The target is a PIN domain-containing protein from Pseudomonadota: MASNPPVAVYDACVLYPFHLRNILIQCAFDGLVEARWTDDIHDEWMRNLAANTPGLSIERLEATRDRMNAVLPEAVVEDHRPFIADLTLPDPDDRHVLAAAIAGKASVIVTWNLKDFPAINLLAHGVTSKSPDDFLTDLHTAFPEALISSVRSARHNLRKTVPSVEAFVDALEQGGLKKFSGVLRRNIAGLK

The starting design is a 64-residue minibinder: SLEDLTDRELIAAYSFDFIQNESDEDNMTEEAKELLSIMKERKPEVLSELKNKKVKAYFEKLLA

A model of the two together, with the target as the first chain:
Amino acid sequence: MASNPPVAVYDACVLYPFHLRNILIQCAFDGLVEARWTDDIHDEWMRNLAANTPGLSIERLEATRDRMNAVLPEAVVEDHRPFIADLTLPDPDDRHVLAAAIAGKASVIVTWNLKDFPAINLLAHGVTSKSPDDFLTDLHTAFPEALISSVRSARHNLRKTVPSVEAFVDALEQGGLKKFSGVLRRNIAGLK
Amino acid sequence: SLEDLTDRELIAAYSFDFIQNESDEDNMTEEAKELLSIMKERKPEVLSELKNKKVKAYFEKLLA
């Protein structure tokens, strides 16, 4: 008897940063999370990256999207939009993310923007929101060895950068994973 | 062995290697080249595993 992995929508803001996206996808590929996303979510992070990264073509981002969907075919939610009109959130433009959670039968939205997903608006749908820092820390609590193994795999597969364990963990901390980087530093041997 | 992978596993392994390495087709790892070669040999079966229209179009071009 194993714990069921959480079913979690990844908001565009957690797919935007390369290292965080890579770890989140690795965790889902390894079976620790049933990830969910939509074309609306992809369009958002891709537009923001293209706008903010000189020289990065939309064609390359579309290839990345298509490969993410190939790696995790069960993550693709295609029927979320009918839910949007009945939802209320502080920013109406975030409703598509909650709609994705409802349609994808997710219980968690992973996002940096917690104030945009107040508990009062989410609880009727059986959904909570978590920062990626909290989400990954909670995953470690639930799957301590497997989570460390997934992070090790994510580091080892960074062939272009090939960072040391210390540099890798420092980059994650600088990217906002304050609590999770502490977990990783207590498990340095497992990351090598 | 990579040849023992199912068609779904080949798709996932190739796609994940690209995502994690920020590779393009001109800068592939040796493992990615081997995966691609195997997928080309199994092209009809590999394409039959792909339901998303954009993903299928991408792999149609890749495996041409």

The site centres on a target helix bearing Arg67, Met68, Ala70 and Val71. Nearby, the target's Ile25 and Phe29 add nonpolar surface, Gln26 and Asn157 offer hydrogen bonds, and a loop presents positively charged Arg159 and Lys160. The binder meets this surface mainly with its first and third helices.

All structures and binding effects here are computed predictions, not experimental measurements. Each mutant is made from and compared with the best design so far, the incumbent.

## Mutant 1

In the binder, Ser15 lies against target Arg67, Asp17 forms a salt bridge with target Arg159, and Asn52 grazes the site's edge. Is binding lost with S15V, D17A and N52H?

Prediction: No, it is roughly preserved, and the incumbent stays. Val15 reaches target Val71 and His52 meets target Val76, while the salt bridge to Arg159 disappears. Gains and losses may cancel.

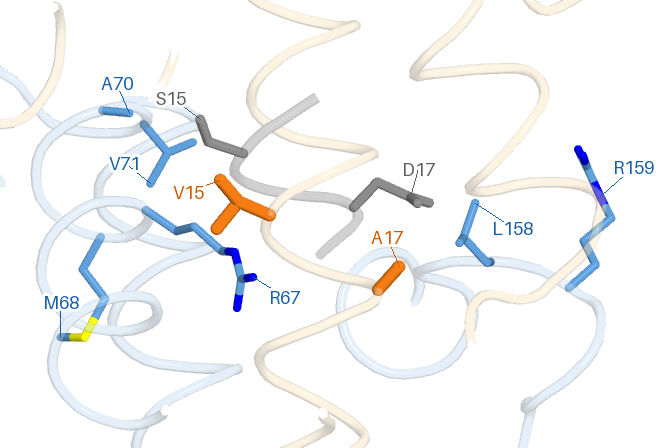
S15V and D17A, with old side chains in gray, new ones in orange, and target residues including Arg67, Val71 and Arg159 in blue. Throughout, dashed lines are the polar contacts of just the one model drawn; a bond that most other predictions lack is treated as absent in the text.

## Mutant 2

Binder Tyr58 rests on and hydrogen-bonds to target Arg67, Lys54 sits near the like charge of target Arg65, and Asn27 brushes target Lys160. If the binder carried N27S, K54D and Y58I, would binding get stronger?

Prediction: No, it would weaken, and no reliable pose emerges. Losing the tyrosine's ring and hydroxyl may outweigh any relief from charge repulsion.

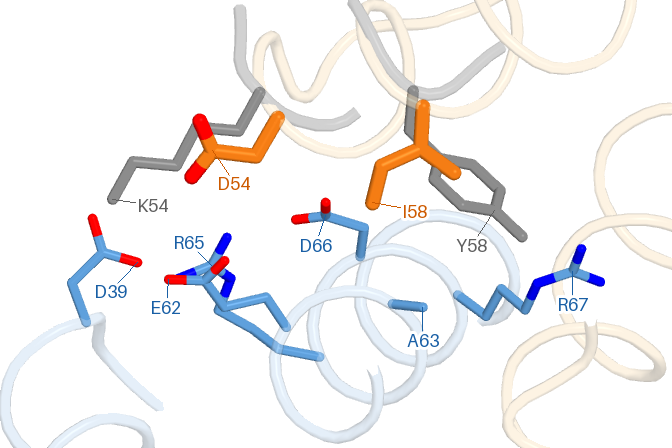
Y58I and K54D, overlaid on the earlier pose, near target Arg65 and Arg67.

## Mutant 3

Binder Arg8 only skims target Pro73. Would the R8M mutant outcompete the incumbent?

Prediction: No, plausibly it would lose. Its placement on the target is uncertain, and the arginine's faint contact does not explain why.

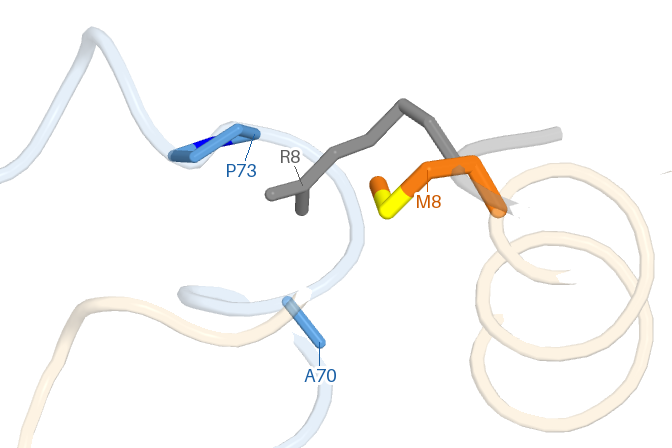
R8M beside target Ala70 and Pro73.

## Mutant 4

Binder Phe16 nestles among target Ile25, Gln26, Phe29 and Val71. Binder Glu22 touches the target's Phe18, and Lys54 neighbours its Arg65. Gain, loss or no change from F16Y, E22F and K54T?

Prediction: Loss, with no dependable docking. A hydroxyl at position 16 may suit those largely nonpolar surroundings poorly, though either other edit could be responsible.

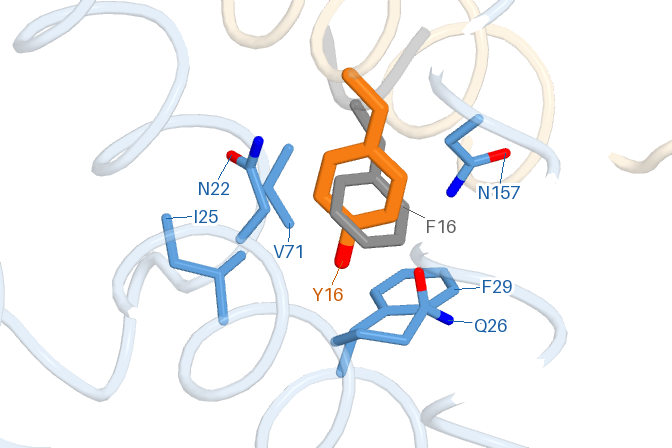
F16Y among target Ile25, Gln26, Phe29 and Val71.

## Mutant 5

Binder Ile19 leans on target Arg67 and Met68, and binder Thr29 on target Arg159. Relative to the incumbent, is the mutant with I19F and T29S a tighter or a looser binder?

Prediction: Looser, and its pose is unresolved. Perhaps the ring fits badly where isoleucine sat, or the threonine's methyl group is missed.

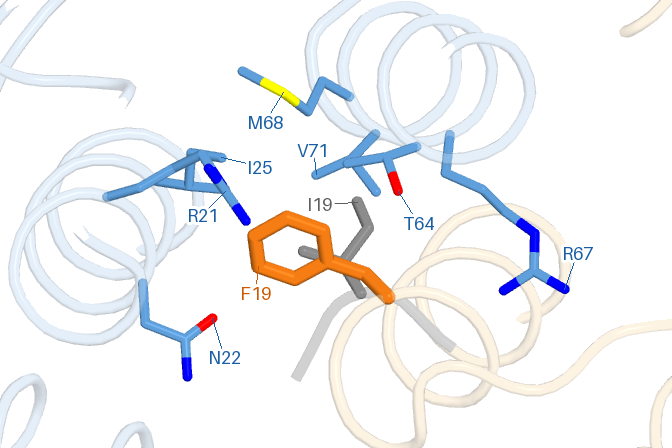
I19F near target Ile25, Arg67 and Met68.

## Mutant 6

The binder's small Ala12 and Ser15 face target Phe29 and Arg67, respectively. Is binding lost with A12F and S15W?

Prediction: Yes, binding declines, and the complex cannot be modelled with confidence. Bulky aromatic rings here may hold the first helix away from the target.

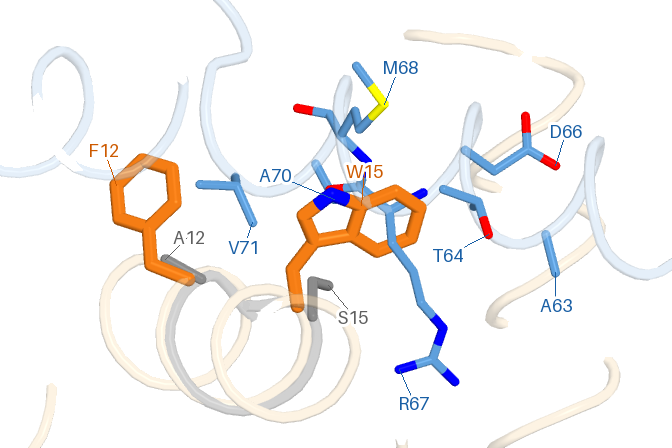
S15W and A12F, overlaid on the earlier pose, near target Arg67, Ala70 and Val71.

## Mutant 7

Binder Val55 sits against target Asp66, Asn69 and Ala70, while Asn27 just reaches target Lys160. If the binder carried N27Y and V55K, would binding get stronger?

Prediction: No, it would weaken instead, leaving no clear pose. A long, charged lysine may be a poor substitute for compact valine, though its effect cannot be separated from the tyrosine's.

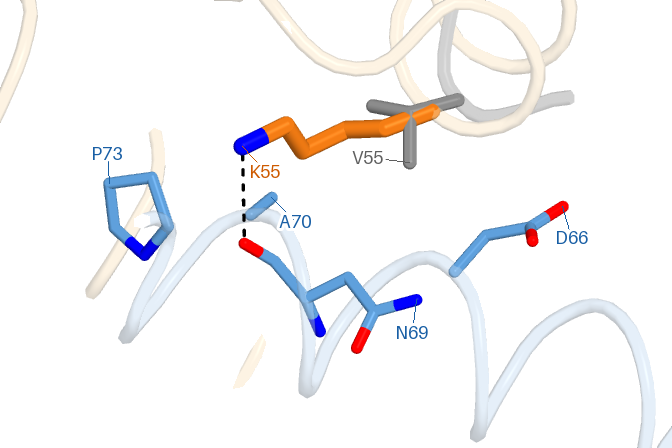
V55K beside target Asp66, Asn69 and Ala70.

## Mutant 8

The binder's Phe18 covers target Ala63 and Arg67. Its Asn21 touches target Arg159 and hydrogen-bonds to that residue's backbone. Would a mutant with F18E and N21E outcompete the incumbent?

Prediction: Yes, plausibly by a wide margin, and it becomes the incumbent. Glu18 lies along target Arg67 and Glu21 along target Arg159, without the backbone bond. Negative charge probably complements this arginine-rich surface, but neither edit can take the credit alone.

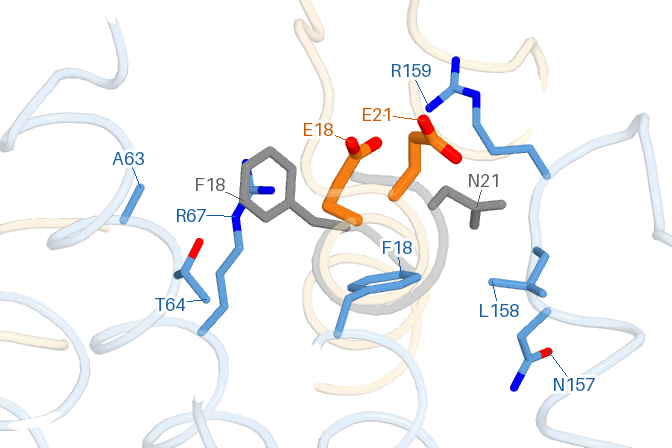
N21E and F18E with target Ala63, Arg67 and Arg159.

## Mutant 9

Binder Ile11 now only grazes target Ala70, as Asn52 does target Val76 and Glu78. Binder Tyr58 spans target Ala63, Asp66 and Arg67, hydrogen-bonding to the arginine. Gain, loss or no change from I11E, N52H and Y58F?

Prediction: A large loss, with no trustworthy pose. Removing the tyrosine's hydroxyl and placing a charge near nonpolar Ala70 are both possible causes.

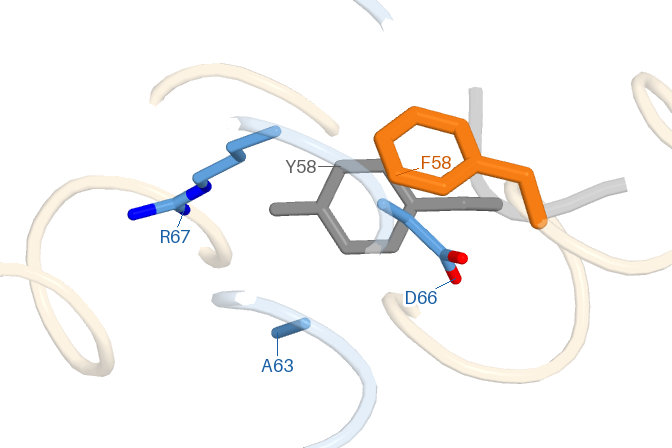
Y58F, overlaid on the earlier pose, with target Ala63, Asp66 and Arg67.

## Mutant 10

Binder Glu25, initially paired with target Arg67, has no steady partner in the incumbent, and Ile11 still skims target Ala70. Do I11V and E25R make a tighter or a looser binder?

Prediction: Looser. Val11 keeps the same faint contact, while Arg25 brings positive charge close to target Arg67, so repulsion is the likelier explanation.

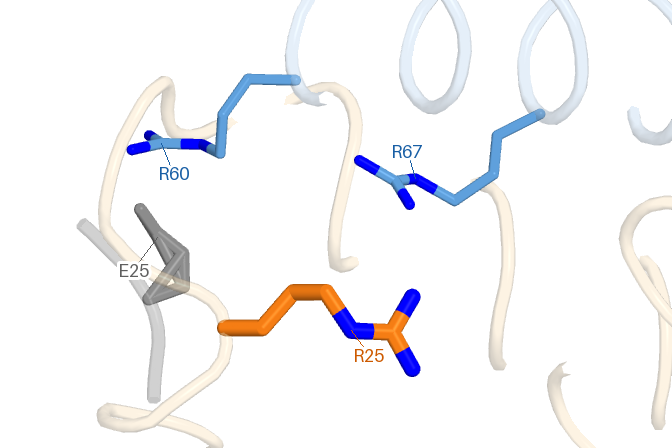
E25R near target Arg60 and Arg67.

## Mutant 11

Binder Phe16 now contacts target Ile25, Gln26, Val71 and Asn157, and the backbone of binder Glu22 hydrogen-bonds to target Arg60. Is binding lost with F16A and E22Q?

Prediction: Yes, it declines sharply, and the binder finds no convincing placement. Glutamine could still make a backbone bond, so suspicion falls on the gap that alanine would leave.

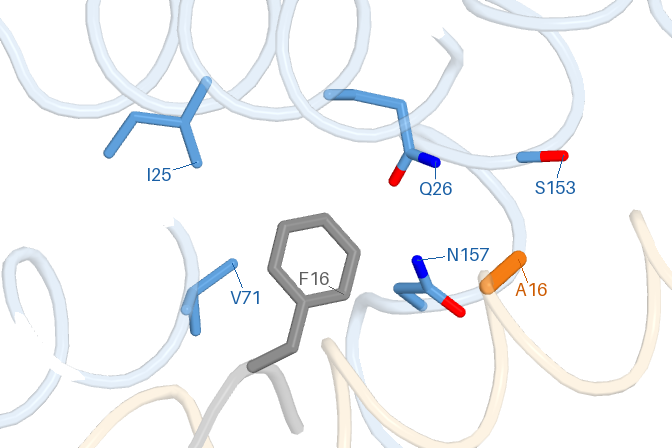
F16A, overlaid on the earlier pose, among target Ile25, Gln26, Val71 and Asn157.

## Mutant 12

Binder Ser15 still lies against target Arg67. If the binder carried S15L alone, would binding get stronger?

Prediction: No, it would weaken greatly, and the pose becomes uncertain. Valine appears tolerated in mutant 1, so the longer leucine may exceed the room available.

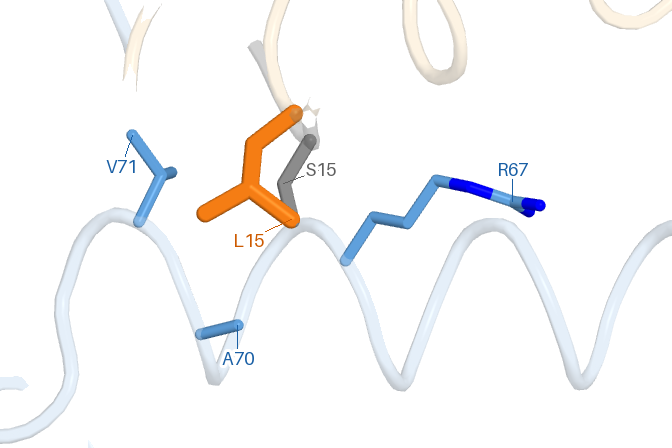
S15L beside target Arg67, Ala70 and Val71.

## Mutant 13

Binder Phe16 occupies the patch around target Ile25 and Val71, Glu21 rests on target Arg159, and Glu31, in the binder's second helix, has no lasting contact. Would a mutant with F16L, E21N and E31V outcompete the incumbent?

Prediction: Yes, plausibly by a long way, and all three edits carry forward. Leu16 settles against target Phe29 and Val71. The restored Asn21 hydrogen-bonds to the backbone of target Asn157, Arg159 and Lys160, while binder Val31 and Thr29 press against Arg159. Leucine may preserve nonpolar packing while the others secure the target loop, though their shares are unknown.

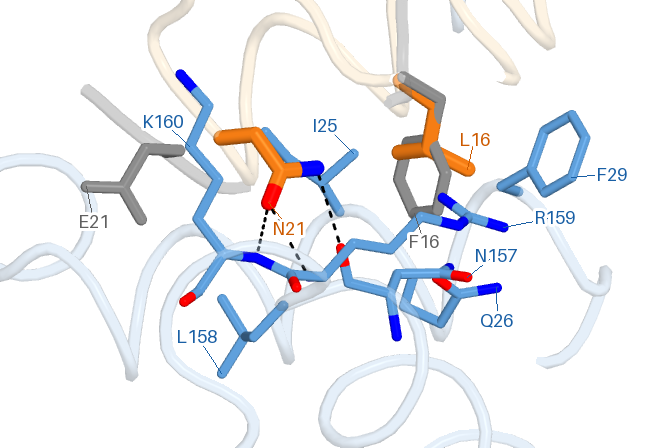
F16L and E21N with target Phe29, Asn157, Arg159 and Lys160.

## Mutant 14

Binder Asp17 pairs with target Arg159, and Ile19 contacts target Arg67 and Met68. Binder Lys54 now forms a salt bridge with target Asp39, still near Arg65. Gain, loss or no change from D17Y, I19M and K54R?

Prediction: A large loss. Tyr17 touches target Asn157, Met19 adds target Ile25, and Arg54 keeps its salt bridge. However, binder positions 17 and 18 lose theirs, and Asn21 loses its bonds to the backbone of target Asn157 and Arg159. Extra packing apparently cannot replace this polar network.

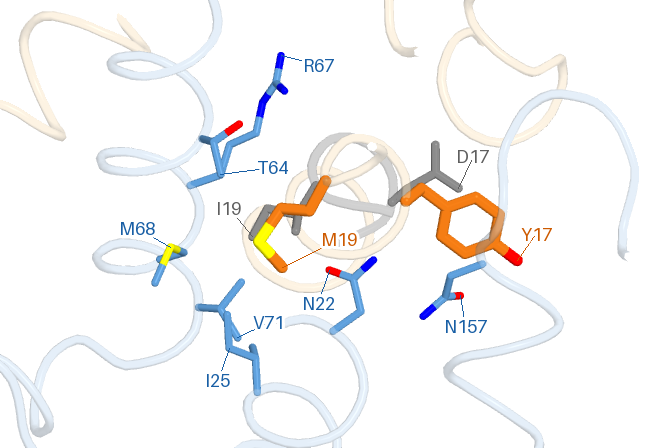
I19M and D17Y near target Ile25, Arg67, Met68 and Asn157.

## Mutant 15

Binder Glu18 lies along target Arg67 and now forms a salt bridge with it. Relative to the incumbent, is the E18M mutant a tighter or a looser binder?

Prediction: Tighter, and it becomes the incumbent. Met18 stays against Arg67, which gains a hydrogen bond to the backbone of binder Ser23, although binder Gln20 loses touch with target Asn22. Flexible methionine may cover the arginine's hydrocarbon stem while freeing its charged tip for another partner.

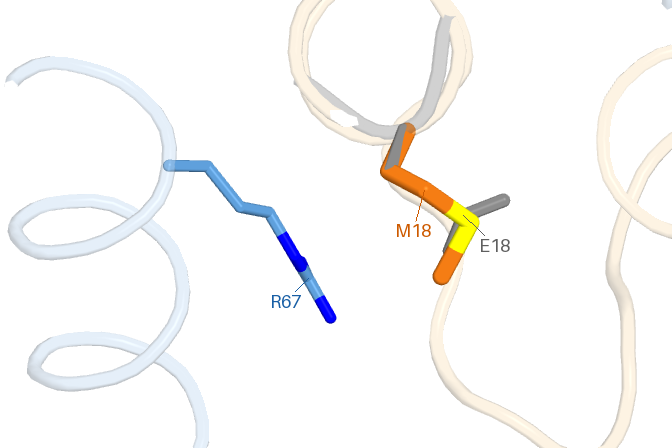
E18M beside target Arg67.

## Mutant 16

The binder has changed around Ser15, which still contacts target Arg67. Is binding lost with S15L in this setting?

Prediction: Yes, binding declines, and serine stays. Leu15 touches target Arg67, Ala70 and Val71, but binder Val55 leaves target Asp66, and Lys54 trades target Asp39 for Glu78. The added bulk may displace the binder's third helix.

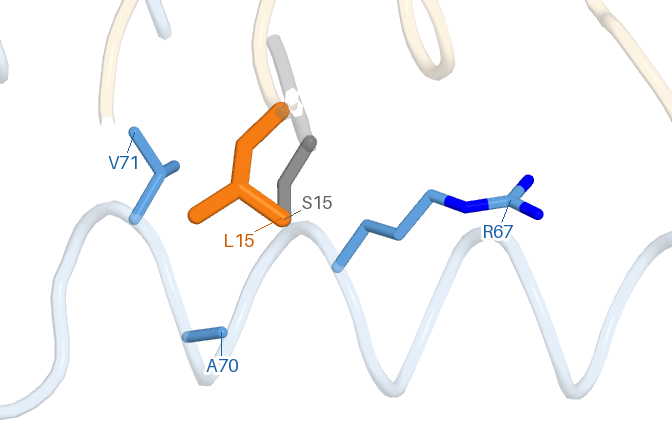
S15L with target Arg67, Ala70 and Val71.

## What the target wants

The best design overall is mutant 15: SLEDLTDRELIAAYSLDMIQNESDEDNMTEVAKELLSIMKERKPEVLSELKNKKVKAYFEKLLA

It differs from the start by F16L, F18M and E31V, is predicted to bind far better, and has a confidently modelled interface.

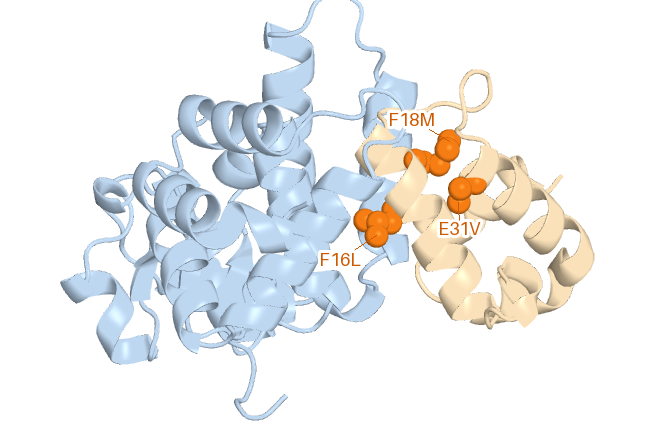
The final complex, with the target in pale blue, the binder in pale orange, and side chains that differ from the start as orange spheres.

Along the binder's first helix, the predictions favor small residues at 12 and 15 and medium-sized nonpolar ones at 16, 18 and 19. Leu16 meets target Phe29 and Val71, while Met18 and Ile19 lie against target Arg67. From the third helix, Tyr58 offers that arginine a ring and a hydrogen bond, and compact Val55 meets target Ala70.

Around the target's Asn157, Arg159 and Lys160, the favored binder has an acid at 17, hydrogen-bonding amides at 20 and 21, and short branched side chains at 29 and 31. Most of these preferences rest on grouped edits, and that for Gln20 on modelled contacts alone.

The predictions argue most directly against leucine at binder position 15 and methionine in place of Arg8. More tentatively, they disfavor alanine or tyrosine at 16, positive charge at 25 or 55, replacing Tyr58, and trading the hydrogen bonds to the target loop for extra bulk.